# A Minibinder Against a Sphingobacterium Dockerin Domain-Containing Protein

The surface covered by the binder consists of a helical stretch and a neighbouring loop on a dockerin domain-containing protein from Sphingobacterium. The helical face is largely hydrophobic, with an asparagine near one end and glutamines near the other.

The target sequence, which may represent a single domain, is: MATQWYSFTGGNPADSNNYTAVGGTAPTCSSPTQQLCAIFTDNDVNGDADLNLIALEMVQALQSQANTTNVILKRR

The starting design is a 74-residue minibinder: SSPRDKALIRRLEFIQSKLREAEDPDIIRLLVMNIENTIKALAGSEGSMSEREKRTIKDAKNLVEEGEEILKNQ

Structure prediction before any mutation:
Amino acid sequence: MATQWYSFTGGNPADSNNYTAVGGTAPTCSSPTQQLCAIFTDNDVNGDADLNLIALEMVQALQSQANTTNVILKRR
Amino acid sequence: SSPRDKALIRRLEFIQSKLREAEDPDIIRLLVMNIENTIKALAGSEGSMSEREKRTIKDAKNLVEEGEEILKNQ
Repeated sequence: MATQWYSFTGGNPADSNNYTAVGGTAPTCSSPTQQLCAIFTDNDVNGDADLNLIALEMVQALQSQANTTNVILKRR
Repeated sequence: SSPRDKALIRRLEFIQSKLREAEDPDIIRLLVMNIENTIKALAGSEGSMSEREKRTIKDAKNLVEEGEEILKNQ
């Protein structure tokens, strides 16, 4: 399975329909780090973002209000 | 239980601890999704589990219901 960046388009972060594949380069996300902007994760079996793989890192980033290796936040 | 099942149970315990303290609806949504998928991955393994492992799954199911109720009130 390929791994790439997905931009979050808003709504429920546990819904893969709310992510758009953007390739190997992280998108630009404006500071400060407050809400979900992008995630780096595998394509799942349907070709969508594998949210199960990245879920706990997303939680860590949101709780810390700080970027992690594979999760980028943006201003509200 | 298998090493895989033991790892999934430990993951479930960790997610439960996070869900009990979560207030942000988006964090709750992510944790509920992850618990549900972890329980699904454990389906069919109950016969080889200890009573403690079975209780962990039962407690996780209860927490999912509580989380879903919180989200309905958003």

From the binder's first helix, Phe14 and Ile15 rest against target Leu56, while Arg11 and Lys18 form hydrogen bonds with the target's Asn52 backbone and Gln63, respectively. The second helix lies across both the helical face and the loop, target Asn12 to Ala14.

All structures and outcomes here are computational predictions, with no binding measured. Each variant is made from, and compared with, the best design so far, called the parent.

## Contacts with the target's helix and loop

The first variant combines Arg11Gly, Lys18Tyr and Leu30His and is predicted to impair binding severely. The binder can no longer be placed reliably. In the parent, Leu30 sits among target Pro13, Ala14, Met58 and Val59, a nonpolar site that probably suits histidine poorly, although the hydrogen-bonding Arg11 and Lys18 are replaced too.

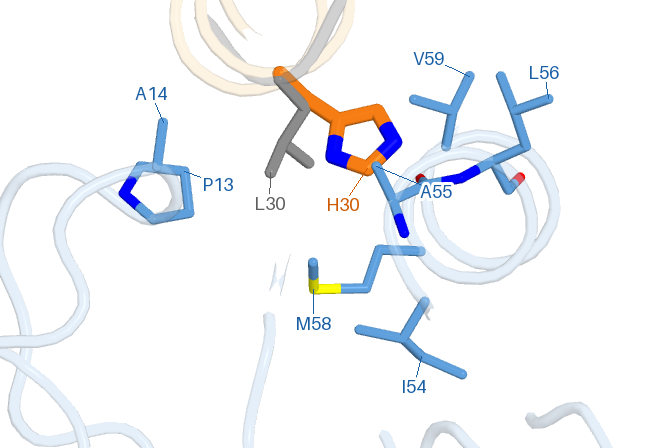
Leu30His overlaid on the parent's pose near target Pro13, Met58 and Val59, with the old side chain gray, the new one orange and target residues blue. The close-ups each come from a single predicted structure, whose polar contacts are dashed; the text goes by what most predictions agree on, which may be fewer bonds.

With Phe14Tyr, Glu21Ser and Asp26Tyr, predicted affinity decreases sharply. Binder Tyr14 still meets target Leu56, position 21 stays off the interface, and Tyr26 reaches target Phe8 as well as Pro13. These contacts do not explain the decline.

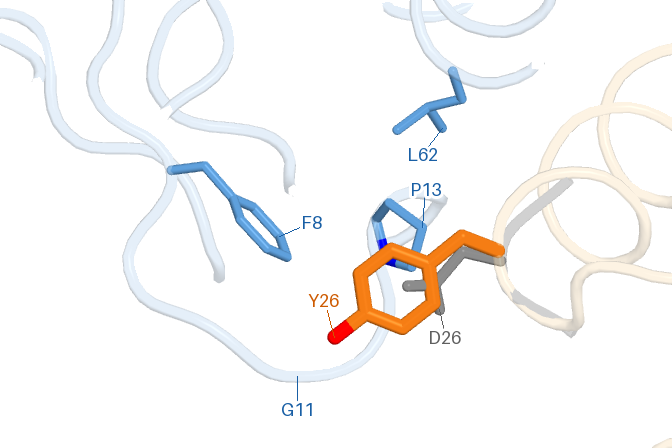
Asp26Tyr beside target Phe8 and Pro13.

The variant carrying Lys18Glu, Arg29Ser and Leu31Phe is expected to be a much weaker binder. Glu18 keeps the hydrogen bond to target Gln63, but the short Ser29 only grazes target Asn12. Phe31 extends from target Val59 to Leu56, which binder Phe14 ceases to contact, suggesting that the new ring displaces its neighbour.

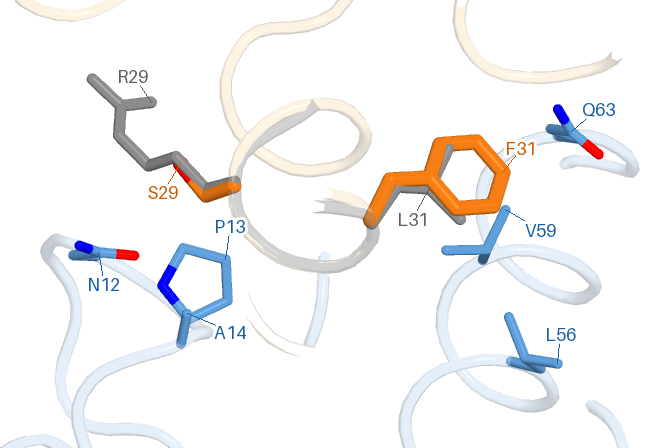
Leu31Phe and Arg29Ser with target Asn12, Leu56 and Val59.

Together, Arg11Tyr, Ile27Ser and Arg29His greatly decrease predicted affinity, and no dependable complex emerges. The parent's Ile27 covers target Val59, Leu62 and Gln63, which a small polar serine is unlikely to do. Replacing the arginines that meet target Asn52 and Asn12 may add to the cost.

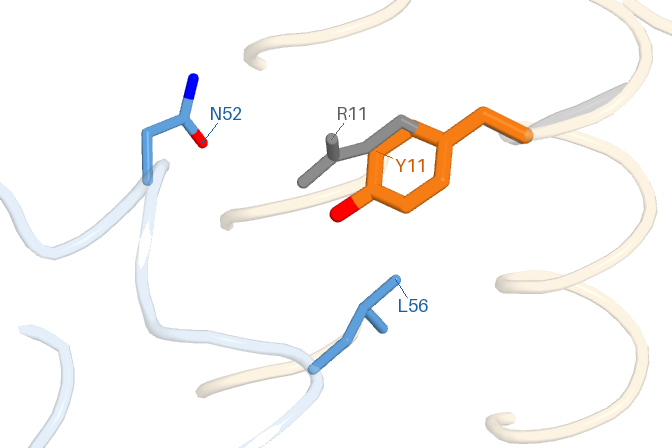
Arg11Tyr superimposed on the parent's pose, near target Asn52 and Leu56.

Glu21Ser, Ile27Tyr and Leu30Tyr are predicted to impair binding heavily. The binder's position becomes uncertain. Its residues 27 and 30 both adjoin target Val59 in the parent, so two bulky phenol rings plausibly overcrowd a surface that accommodates aliphatic side chains.

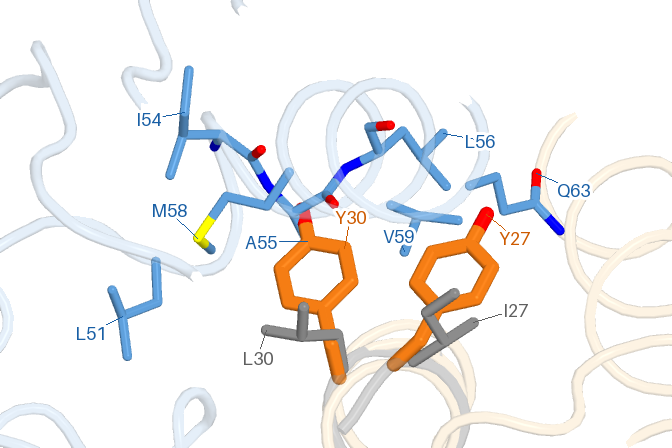
Leu30Tyr and Ile27Tyr overlaid on the parent's pose, with target Met58, Val59 and Gln63.

Introducing Arg11Trp, Leu31Ile and Met33Phe lowers predicted affinity steeply. Trp11 trades the hydrogen bond to the target's Asn52 backbone for contact with Leu56, and Ile31 scarcely reaches target Val59, although Phe33 adds contact with target Asn52. Binder Phe14 also leaves target Leu56, and Lys18 and Asn34 lose their bonds to target Gln63 and the Asn52 backbone, suggesting a wider shift.

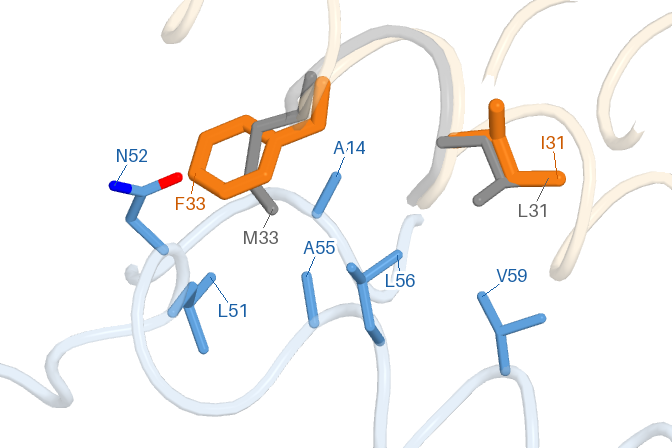
Met33Phe and Leu31Ile with target Ala14, Leu51, Asn52 and Val59.

A variant with Lys18Tyr, Asp26Val and Arg29Thr is expected to bind far more weakly. Tyr18 lies against target Val59 instead of bonding to Gln63, Val26 stays on target Pro13, and Thr29 moves there from Asn12. Binder Leu30 also loses target Ala14, and Asn34 a hydrogen bond to target Asn52. The new nonpolar contacts apparently fail to compensate.

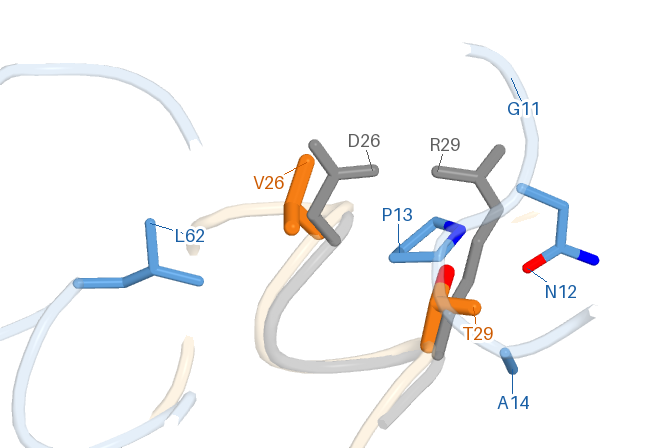
Arg29Thr and Asp26Val beside target Asn12, Pro13 and Ala14.

## The surface around target Ala55 and Leu56

The combination of Ile15Gly, Leu30Ile and Asn34Phe is predicted to improve binding. Ile30 keeps target Pro13, Met58 and Val59 while exchanging Ala14 for Ala55. Phe34 gives up the hydrogen bonds to target Asn52 and lies across Asn52, Ala55 and Leu56, whereas Gly15 retains little contact with Leu56. Burying this surface under a ring may outweigh the lost bonds, but no substitution is isolated. All three are carried forward in the new parent.

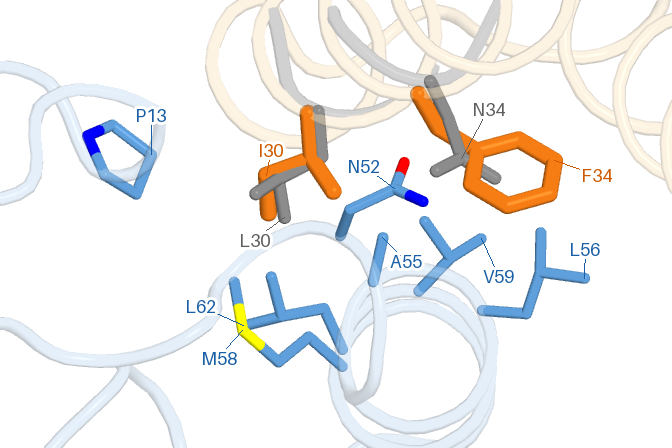
Leu30Ile and Asn34Phe with target Pro13, Asn52, Ala55, Leu56 and Val59.

Against this parent, Phe14Trp, Ile30Leu and Thr38Val decrease predicted affinity. Leu30 returns from target Ala55 to Ala14, Trp14 remains on target Leu56, and Val38 loses a marginal contact with target Asn52. This is consistent with a preference for isoleucine at position 30, though either other substitution could be responsible.

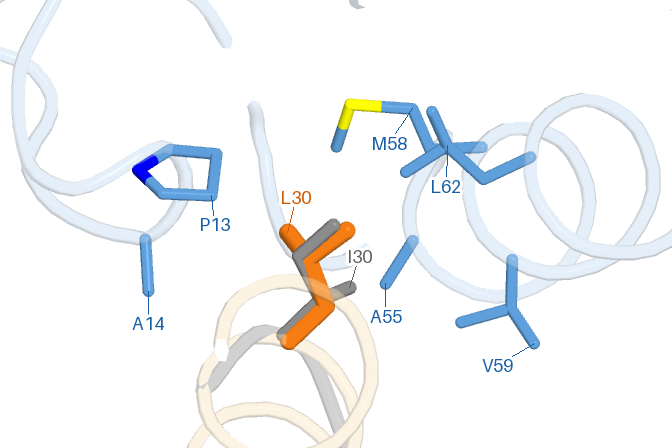
Ile30Leu among target Pro13, Ala14, Ala55 and Met58.

Phe14Tyr, Ile27Lys and Met33Tyr are expected to yield a much weaker binder. Tyr14 gains a hydrogen bond to target Gln60 and Tyr33 a contact with target Asn52, but Lys27 keeps only target Leu62, leaving Val59 and Gln63. The lost hydrophobic coverage may matter more than the peripheral gains.

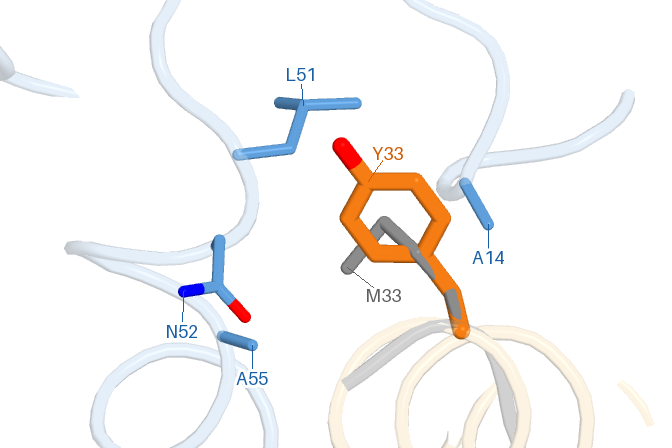
Met33Tyr beside target Ala14, Leu51 and Asn52.

When Asp26Gln, Ile27Val and Ile30Phe are combined, predicted affinity falls sharply. The model finds no trustworthy arrangement of the two chains. Valine shortens the binder's reach toward target Val59 and Leu62, while phenylalanine may be too large for the space beside target Ala55 and Met58, so hydrophobicity alone seems insufficient.

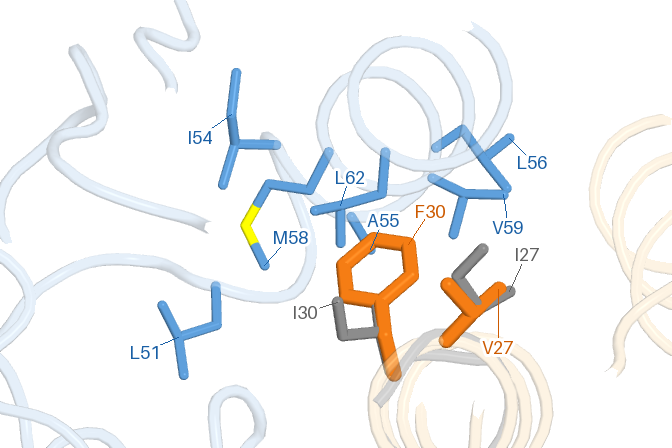
Ile30Phe and Ile27Val placed on the parent's pose, near target Ala55, Met58, Val59 and Leu62.

Pro25Glu, Phe34Pro and Lys40Arg are predicted to impair binding greatly. Binder positions 25 and 40 make no lasting target contact. Pro34 retains only target Ala55 and, lacking an amide hydrogen, may distort the second helix. Along that helix, Ile27, Arg29 and Met33 lose target Gln63, Asn12 and Ala14, respectively, even as Arg11 and Lys18 on the first helix gain contacts.

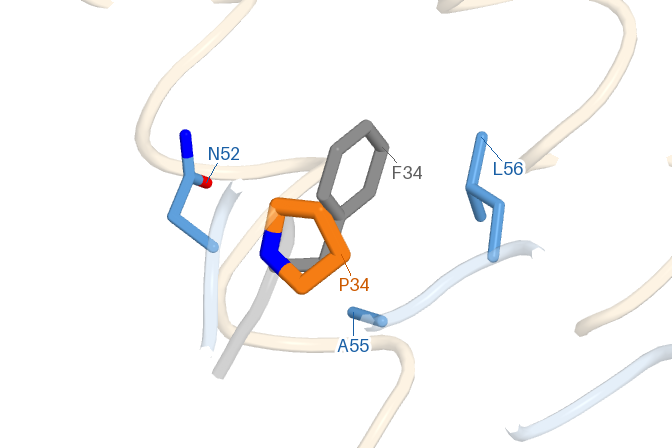
Phe34Pro with target Asn52, Ala55 and Leu56.

With Leu8Arg, Phe14Ile and Glu51Ala, predicted affinity increases. The smaller Ile14 maintains contact with target Leu56, while binder positions 8 and 51 remain off the interface. Arg11 gains a hydrogen bond to the target's Asn52 backbone and contact with Leu56, and Lys18 now lies along target Val59. The first helix may settle more closely, but the preceding variant makes the same gains, so they cannot be the whole explanation. This variant becomes the parent.

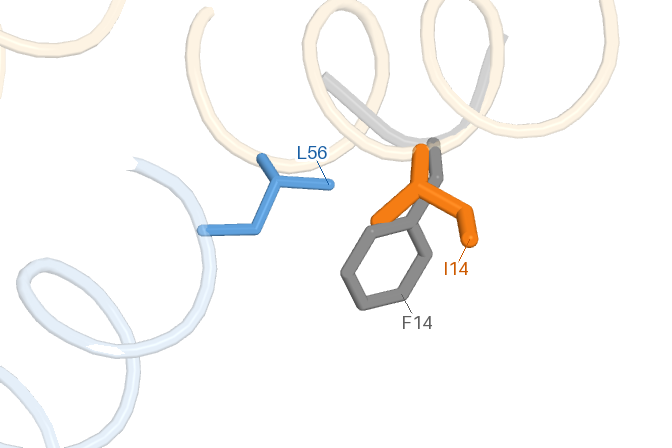
Phe14Ile against target Leu56.

## The hydrophobic centre and its polar rim

The variant bearing Asp26Pro, Ile30Lys and Phe34Met is expected to be a far weaker binder. Its placement on the target is unresolved. Lysine would bring a charge into the nonpolar site between target Pro13, Met58 and Val59, a likely penalty, and methionine replaces the ring covering target Ala55 and Leu56.

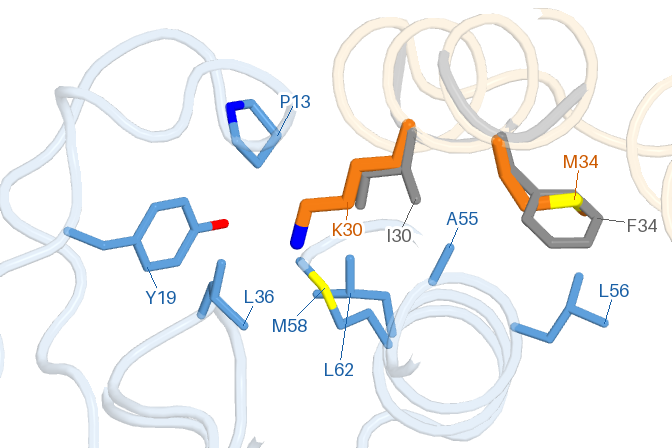
Ile30Lys and Phe34Met overlaid on the parent's pose, with target Pro13, Ala55, Leu56 and Met58.

Lys18Thr, Asp26Val and Phe34Trp produce a large decrease in predicted affinity. Thr18 loses the hydrogen bond to target Gln63 and only brushes Val59, while Val26 keeps target Pro13. Trp34 spans target Asn52, Ala55 and Leu56, but binder Arg11 and Ile14 both leave Leu56, and Arg11 loses its hydrogen bond. The larger ring, the shorter residue 18, or both may unseat the first helix.

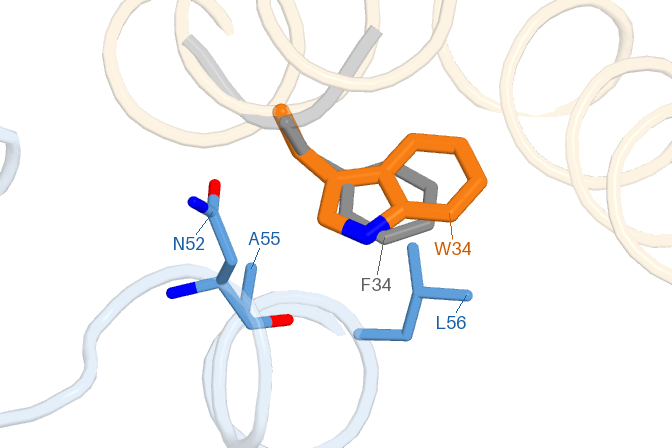
Phe34Trp over target Asn52, Ala55 and Leu56.

Ile30Leu, Leu31Gln and Met33His are predicted to impair binding severely, leaving no well-defined complex. Leu30 is compatible with a defined interface in earlier designs, so the likelier causes are the polar replacements for Leu31, which covers target Val59, and Met33, which meets target Ala14 and Leu51.

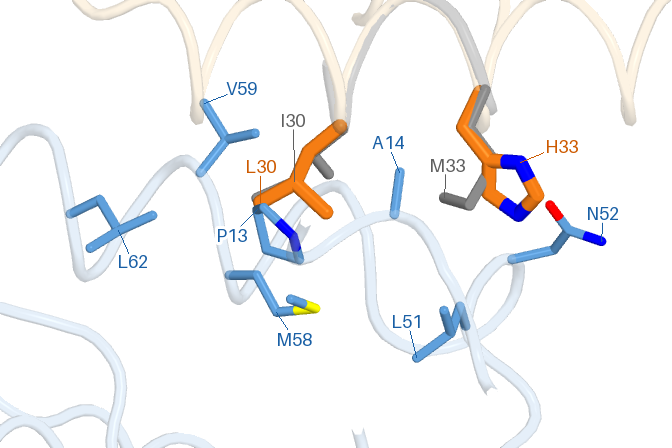
Ile30Leu and Met33His superimposed on the parent's pose, near target Pro13, Ala14, Leu51 and Met58.

For Lys18Leu, Arg29Lys and Leu31Lys, predicted affinity is much lower. Leu18 still meets target Val59 and has a backbone hydrogen bond with Gln63, binder Glu23 gains a bond to that glutamine, and residue 29 remains marginal. The contacts alone do not account for the loss, but Lys31 puts a charged side chain against target Val59, where shedding water could be costly.

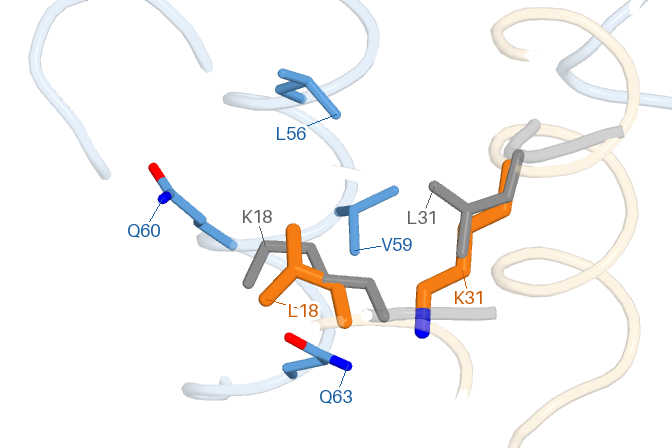
Lys18Leu and Leu31Lys with target Val59 and Gln63.

A variant combining Arg11Gln, Arg29Ser and Phe34Asn is expected to be a weaker binder. Asn34 restores hydrogen bonds to target Asn52 but gives up Leu56. Gln11 loses its bond to the target backbone and only skims Asn52 and Leu56, while Ser29 stays peripheral. Asparagine thus appears workable at position 34, though its bonds do not offset the combined losses.

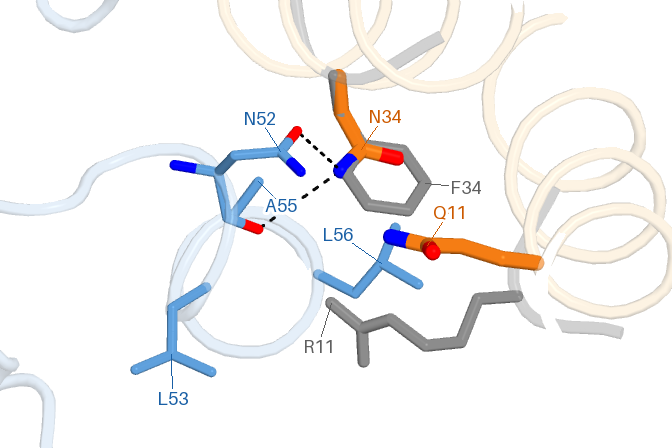
Phe34Asn and Arg11Gln beside target Asn52, Ala55 and Leu56.

Asp26Trp, Leu31Ser and Phe34Gly are predicted to impair binding strongly. The binder has no reliable orientation on the target. Serine and glycine strip away hydrophobic cover from target Val59, Ala55 and Leu56, and glycine may also destabilize the helix. The effect of tryptophan beside target Pro13 cannot be separated from these.

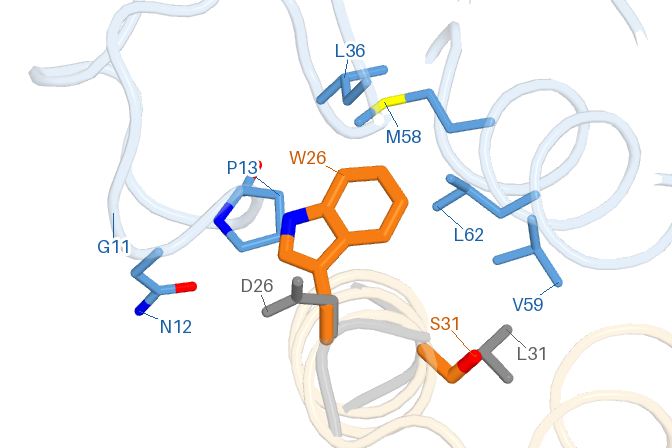
Asp26Trp and Leu31Ser overlaid on the parent's pose, near target Pro13, Val59 and Leu62.

## The interface as a whole

The best design carries Leu8Arg, Phe14Ile, Ile15Gly, Leu30Ile, Asn34Phe and Glu51Ala. It is expected to be a much stronger binder than the starting design, and its interface is predicted with confidence.

Its sequence is: SSPRDKARIRRLEIGQSKLREAEDPDIIRILVMFIENTIKALAGSEGSMSAREKRTIKDAKNLVEEGEEILKNQ

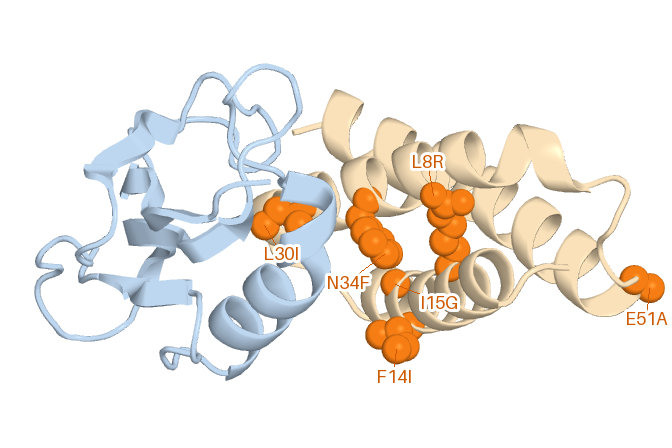
The final complex, with the target pale blue, the binder pale orange and side chains that differ from the start as orange spheres.

Because substitutions always come in groups, preferences at single positions remain inferences. The predictions favor a closely fitted hydrophobic face on the binder's second helix. This comprises Ile27 against target Val59, Leu62 and Gln63; Ile30 between target Pro13, Ala55, Met58 and Val59; Leu31 on target Val59; Met33 beside target Ala14 and Leu51; and Phe34 over target Ala55 and Leu56.

Around this centre, they favor a compact hydrophobic residue at binder position 14 and long side chains that combine nonpolar contact with a hydrogen bond: Arg11 to the target's Asn52 backbone and Lys18 to target Gln63. The best design also retains Asp26 beside target Pro13 and Asn37 bonded to target Asn52.

The predictions disfavor polar or charged residues at binder positions 27, 30 and 31, aromatic rings there or at 33, and proline, glycine or the bulkier tryptophan at 34. Extra contacts at the rim appear to offer little when the fit at the centre is disturbed.